Scientist: The target is an archaeal DUF211 domain-containing protein: MAKILKIVLDILKPSEKLSSSDLVSMLVDVKGTDIVDLKVDEVDKKVETVSVVIEGSDLDLQKIQDVIAKSGASLHSIDQIKAKGNQENV

The starting nanobody is: QVQLQESGGGLVQAGGSLRLSCAASGSGLRIVRAGWYRQAPGKQRELVAHSTSYGITDYADSVKGRFTISRDNAKNTVYLQMNSLKPEDTAVYYCNAALLNESYTARRYWGQGTQVTVSS

The predicted pose of the binder on its target:
């Protein structure tokens, strides 16, 4: 089973209801996550567009998506995934 | 360079108390997630206590009611208050914390561990 090491996300978040610090804190709590780096790309009165880079040894993409949805943010796109293969036992 | 420094471990008699501390070194950083883990010889590392960024705490069943996780944001320090200690609590205790900088980068760090030994 391949292990995901890095994910780059394009996220739309509410400007006032969800701070960038809170989103980063929620994401870094996901098991297998070592680093979360958020960059604010655009700011509107109601919505912010943020780029989020997530790194770890075995990232849980489904849980990351669940956390984003539960936070009130919307995942616009997954712009990059980096994975490494498993050594096969044959 | 960023470090988590644990202190407060040692030898204590059963029924006694210890307070572990985990201080984050580095300016411009704050603890946003914190947890304590332990590993006894021949056992897997296990979660003892965890505090989320929203203040929700979670404890291993074996320590509920005896251990309390807390933190002091002004000192950038996390604590584990351990009361009614038992020989079964003997282990190396590790701090694990996520630290957030001013540029919205959070990184997870481990401390080097502190020995807690509970004698009967």
């Amino acid at each position: 089973m391949a292990k995901i090491l890095k994910i780059v996300l394009d996220i739309l978040k509410p400007s006032e209801k969800l701070s960038s610090s809170d989103l980063v804190s929620m994401l870094v709590d996901v098991k297998g996550t070592d680093i979360v780096d958020l960059k604010v790309d655009e700011v509107d009165k109601k919505v912010e567009t943020v780029s989020v880079v997530i790194e770890g040894s075995d990232l849980d993409l489904q849980k990351i998506q669940d956390v984003i949805a539960k936070s009130g943010a919307s995942l616009h796109s997954i712009d990059q995934i980096k994975a490494k293969g498993n050594q096969e036992n044959v | 360079q960023v470090q988590l420094q644990e202190s407060g471990g040692g030898l204590v008699q059963a029924g006694g108390s210890l307070r572990l501390s985990c201080a984050a070194s580095g300016s411009g950083l704050r603890i946003v997630r914190a947890g304590w883990y332990r590993q006894a010889p021949g056992k897997q590392r296990e979660l003892v206590a965890h505090s989320t960024s929203y203040g929700i705490t979670d404890y291993a069943d074996s320590v509920k009611g005896r251990f309390t996780i807390s933190r002091d944001n002004a000192k950038n320090t996390v604590y584990l208050q351990m009361n009614s200690l038992k020989p079964e609590d003997t282990a190396v205790y590790y701090c694990n914390a996520a630290l957030l900088n001013e540029s919205y980068t959070a990184r997870r760090y481990w401390g080097q561990g502190t020995q807690v030994t509970v004698s009967s």

How does it sit?

Colleague: Every structure and outcome here is computed, and nothing is measured. Numbering runs sequentially along each chain, without an antibody scheme.

CDR3 lies along a target strand, with binder Y104, A106 and R108 making backbone hydrogen bonds to target L38, V36 and D34, respectively. Binder V32, R33, Y54, A98 and L100 cover the neighbouring helix, where R33 forms a salt bridge with target D29.

Scientist: What does R107P do in the binder's CDR3?

Colleague: It is predicted to weaken binding greatly. Arginine rests against target I35, whereas the variant has no reliable placement. Proline probably distorts the stretch of backbone that pairs with the target strand.

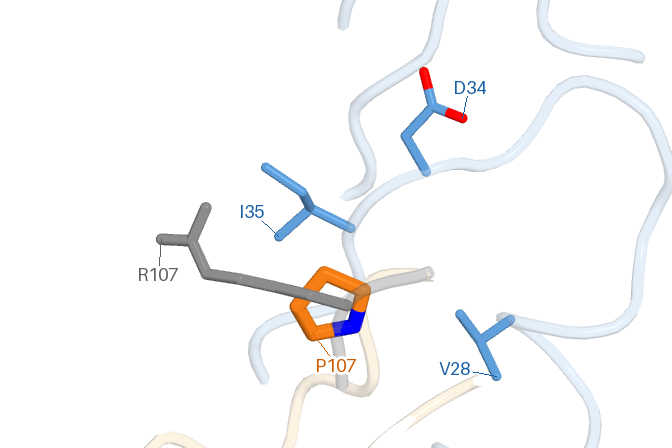
R107P is overlaid on the earlier pose near target V28, D34 and I35, with the old side chain gray, the new one orange and target residues blue. Only one of the repeated predictions is pictured each time, with dashes for its possible hydrogen bonds; the discussion ignores those that don't recur across predictions.

Scientist: And Y104F, in the same loop?

Colleague: Predicted binding is essentially unchanged, so the starting design remains the current lead. Both rings contact target S20 and L38, and the backbone bond survives, suggesting the hydroxyl adds little.

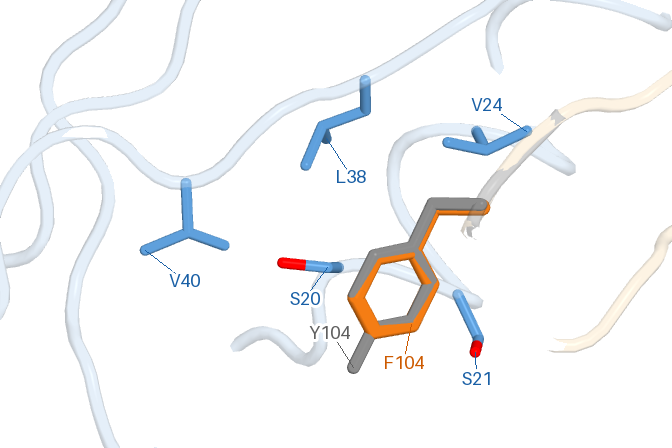
Y104F is shown beside target S20, S21 and L38.

Scientist: What about A106I?

Colleague: The modelled interface deteriorates sharply. Alanine sits against target V28 while its backbone pairs with V36. With isoleucine, no convincing complex emerges, perhaps because the branched side chain cannot fit.

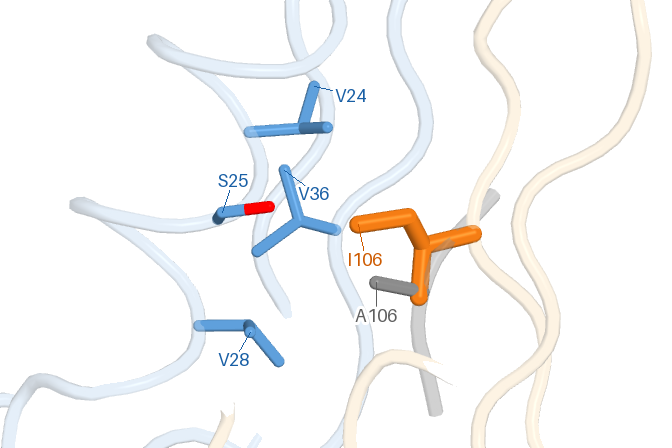
A106I appears with target V24, V28 and V36.

Scientist: How does L100I fare in CDR3?

Colleague: It underperforms in silico. Either side chain touches target S21 and V24, and binder R30 even gains a hydrogen bond to S21, so the contacts don't explain the decline.

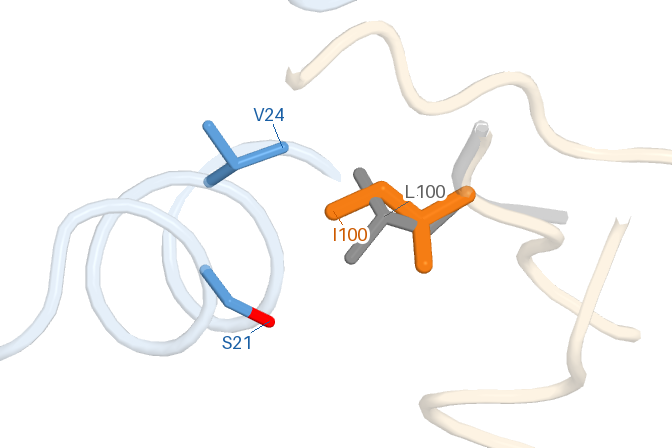
L100I is drawn against target S21 and V24.

Scientist: Suppose S53Y in CDR2 comes with S103Y, A106F and R107K in CDR3?

Colleague: Together they are predicted to destabilize the complex severely. The original serines only graze the target, while A106 and R107 meet target V28 and I35. The variant cannot be placed with confidence. Crowding at binder position 106 is plausible, but no change is isolated.

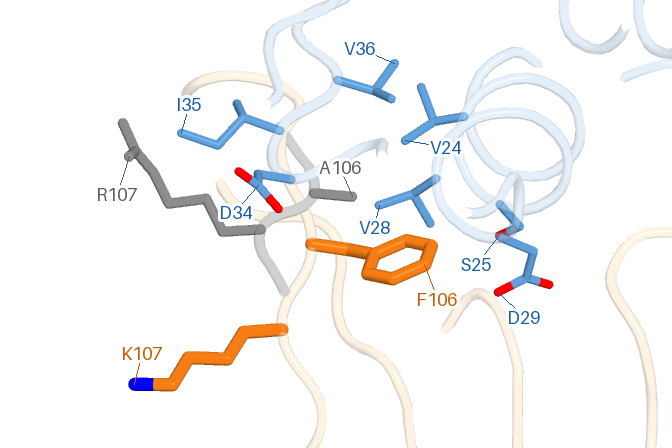
A106F and R107K are shown near target V28, I35 and V36.

Scientist: What happens with R33A in CDR1?

Colleague: It outperforms the starting design by a wide margin in silico and becomes the current lead. Alanine gives up the salt bridge and only brushes target D29, which now pairs with binder R108. Removing a bulky arginine may let the surrounding residues settle more comfortably.

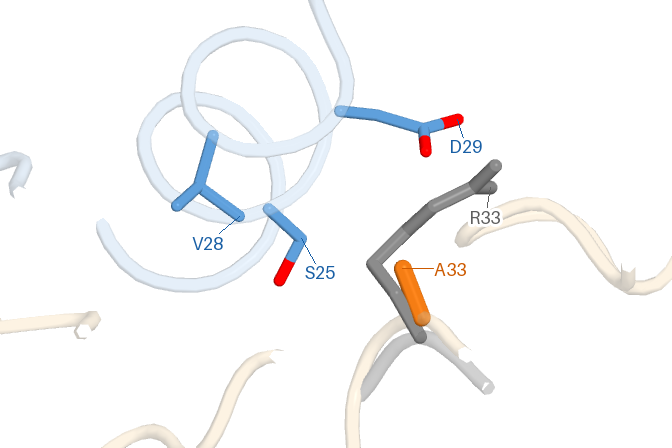
R33A appears beside target S25, V28 and D29.

Scientist: With R33A carried forward, what does R108L do?

Colleague: It is predicted to weaken binding. Leucine retains the packing and backbone bond with target D34, but loses the salt bridge to D29 and the hydrogen bond to V28's backbone. This CDR3 position seems to need a side chain that donates hydrogen bonds.

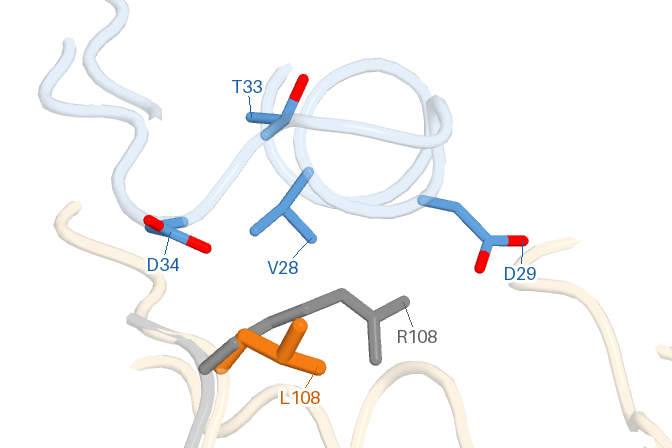
R108L is drawn with target V28, D29 and D34.

Scientist: And R30K in CDR1?

Colleague: It performs about like the current lead in silico and is not kept. Arginine scarcely reaches target S21 and lysine makes no lasting contact, consistent with a peripheral position.

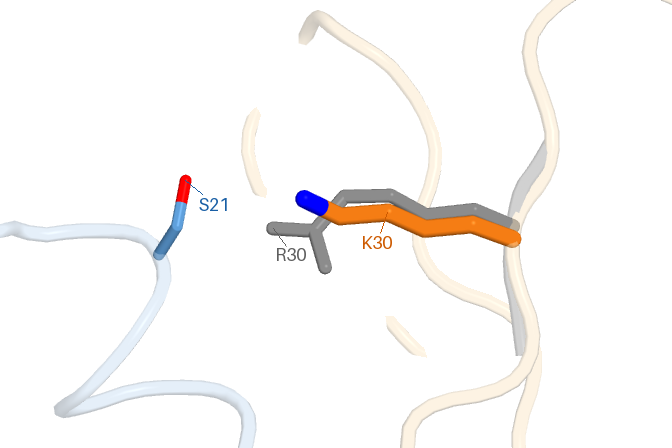
R30K is shown near target S21.

Scientist: What about S53N?

Colleague: The modelled interface holds roughly level, and the current lead stays. Serine's contact with target S25 disappears, while binder Y54 gains a hydrogen bond to target D29. These effects may cancel.

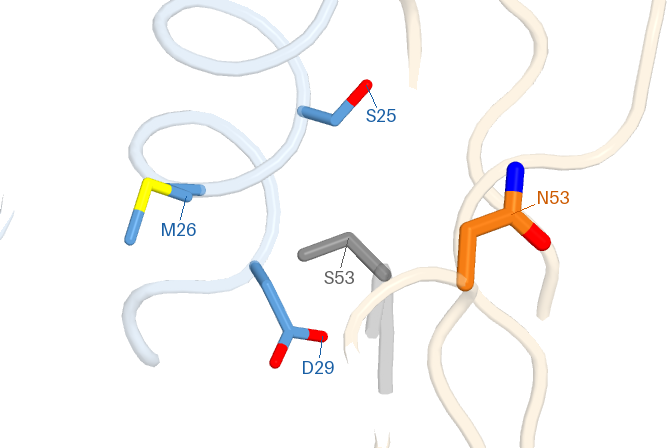
S53N appears with target S25, M26 and D29.

Scientist: How does A106I behave now that R33A is present?

Colleague: Again it underperforms badly in silico. Alanine's fit against target V28 gives way to an uncertain pose, so R33A apparently creates no extra room here.

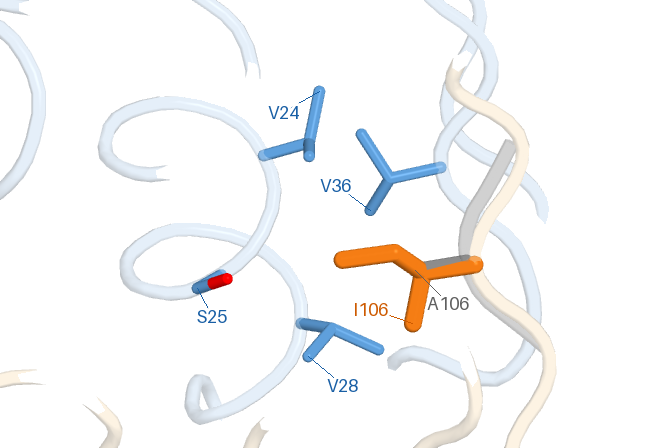
A106I is drawn among target V24, V28 and V36.

Scientist: What does R108K do?

Colleague: The modelled interface improves, and this variant becomes the current lead. Lysine loses the salt bridge to target D29, but hydrogen-bonds to the backbone of V30 and T33 as well as V28. It also lies against V28 and T33, and the backbone pairing with D34 persists. Its compact, charged tip probably suits the carbonyl oxygens where the target helix ends.

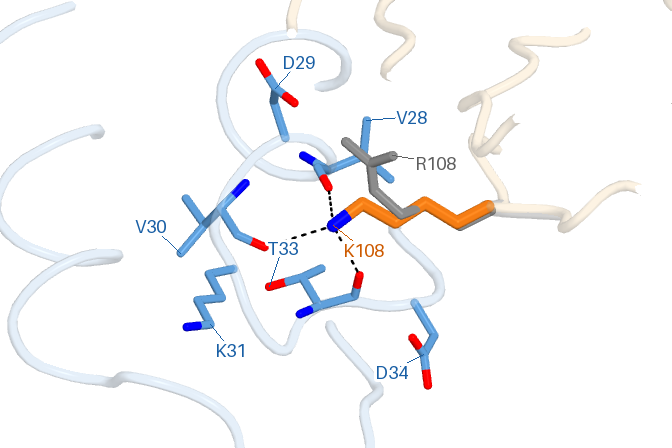
R108K is shown with target V28, V30, T33 and D34.

Scientist: On top of R33A and R108K, what about V32L, S53D, Y104R and R107S?

Colleague: That set is predicted to weaken binding drastically. In the current lead, V32 contacts target S25, S53 skims it, Y104 covers target S20, S21 and L38, and R107 meets target I35. The variant has no dependable pose. Lost packing could contribute, but the changes cannot be separated here.

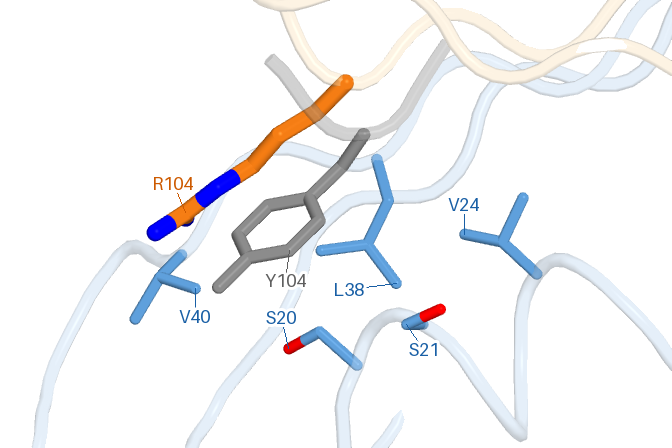
Y104R appears beside target S20, S21 and L38.

Scientist: And R30W, V32I, S103I and T105G together?

Colleague: The modelled interface deteriorates severely. Beforehand, binder R30 and S103 make only glancing contact, V32 meets target S25, and T105 hydrogen-bonds to target D37. Afterwards the nanobody's placement is unresolved. Glycine removes threonine's hydroxyl and may loosen the strand, although the other changes could matter as much.

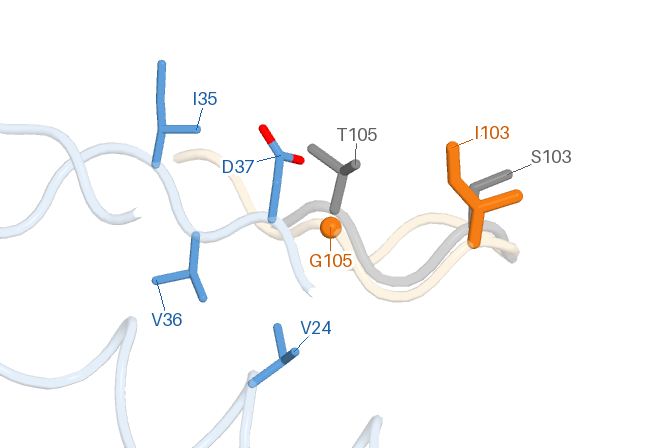
T105G and S103I are drawn near target I35, V36 and D37.

Scientist: What does V32L do alone?

Colleague: It is predicted to destabilize the complex greatly. Leucine still touches target S25, and binder R30 gains a hydrogen bond to target S21. However, binder A33 and H50 lose their contacts with target D29, and binder L100 loses target V24. The larger CDR1 side chain may push its neighbours off the helix.

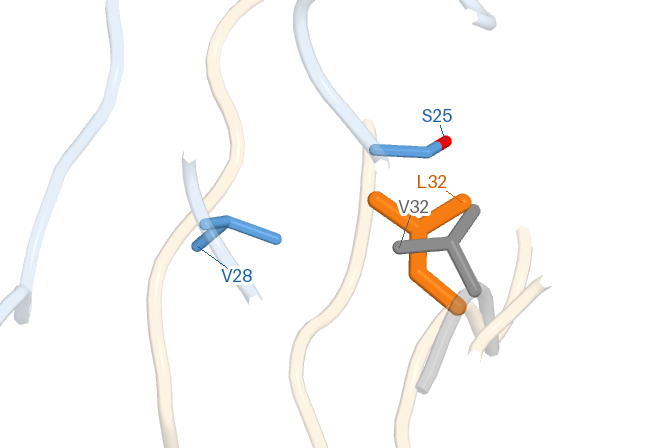
V32L is shown against target S25 and V28.

Scientist: How about R107I?

Colleague: Predicted binding stays about the same, and the current lead stands. Isoleucine leans on target I35 just as arginine does. The charge seems dispensable, and isoleucine, unlike proline, suits an extended strand.

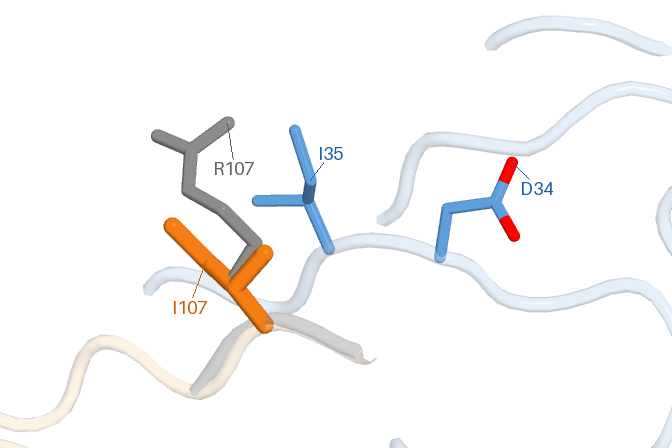
R107I appears next to target D34 and I35.

Scientist: And A106L?

Colleague: This variant underperforms heavily in silico. Alanine tucks against target V28, but leucine yields no credible arrangement. Every larger residue tried here accompanies that result, which points to limited space.

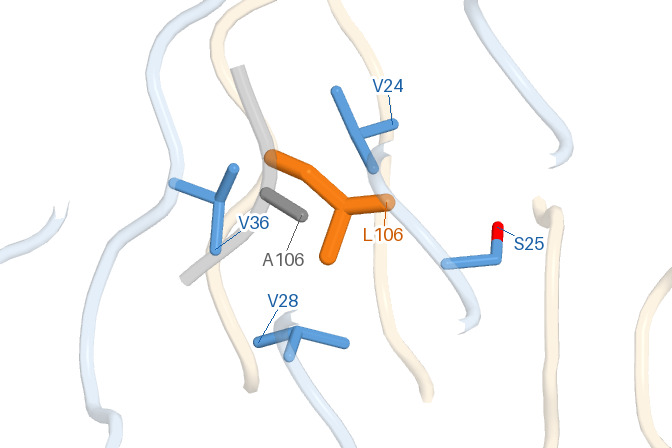
A106L is drawn with target V24, V28 and V36.

Scientist: What about A98L, near the start of CDR3?

Colleague: It is predicted to weaken binding sharply. This alanine also contacts target V28, and with leucine the pose becomes unreliable. The extra bulk probably prevents a close approach to the helix.

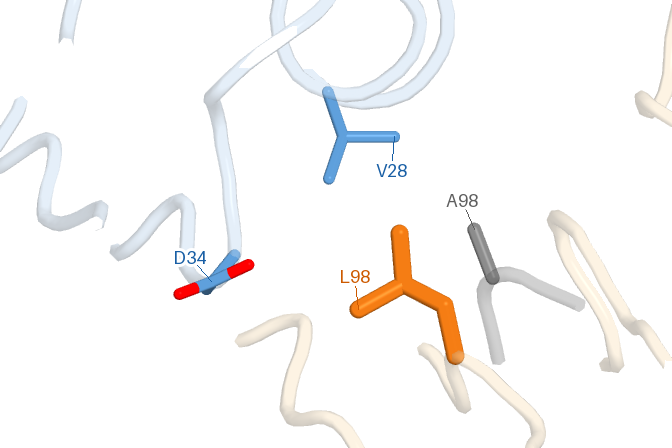
A98L is shown near target V28 and D34.

Scientist: What happens when T52N and S53P in CDR2 join Y104F and R107I?

Colleague: The combination is predicted to strengthen binding and becomes the current lead. Binder N52, like threonine, only brushes target D29. P53 presses against target S25 and D29, where serine hardly reaches S25, while binder F104 and I107 preserve the earlier contacts. Proline's added packing is a plausible reason, since Y104F and R107I are each about neutral alone, but no variant isolates it.

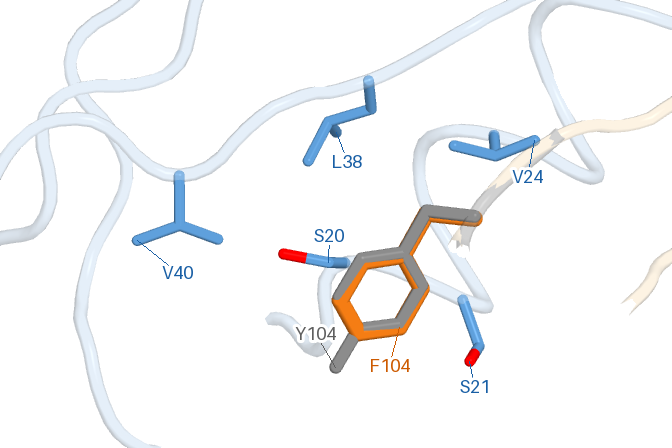
Y104F appears among target S20, S21, V24 and L38.

Scientist: Which design is best overall?

Colleague: That one, carrying R33A, T52N, S53P, Y104F, R107I and R108K. It far outperforms the starting design in silico, and its predicted interface is confident.

Its sequence is: QVQLQESGGGLVQAGGSLRLSCAASGSGLRIVAAGWYRQAPGKQRELVAHSNPYGITDYADSVKGRFTISRDNAKNTVYLQMNSLKPEDTAVYYCNAALLNESFTAIKYWGQGTQVTVSS

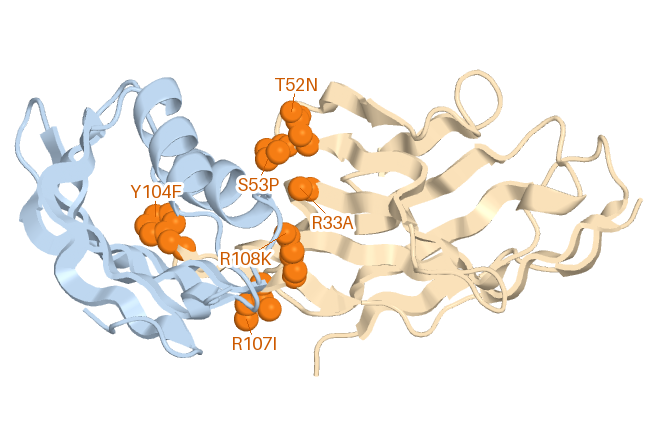
The whole final complex shows the target in pale blue and the binder in pale orange, with side chains that differ from the start as orange spheres.

Scientist: So what does this target want from a binder?

Colleague: The predictions favor a CDR3 that pairs with the target strand through the backbone at binder positions 104, 106 and 108, with small alanines at 98 and 106 against target V28. Lysine is preferred at 108, reaching the target backbone at the helix's end. Either tyrosine or phenylalanine serves at 104, and arginine or isoleucine at 107. Binder T105 and H50 hydrogen-bond to target D37 and D29, though neither is tested alone.

Along the helix, the models favor binder valine at 32, alanine at 33 and leucine at 100, with proline at 53 possibly helping. They disfavor bulk at 98 or 106, proline at 107, leucine at 32 or 108, isoleucine at 100, and arginine at 33, despite its salt bridge.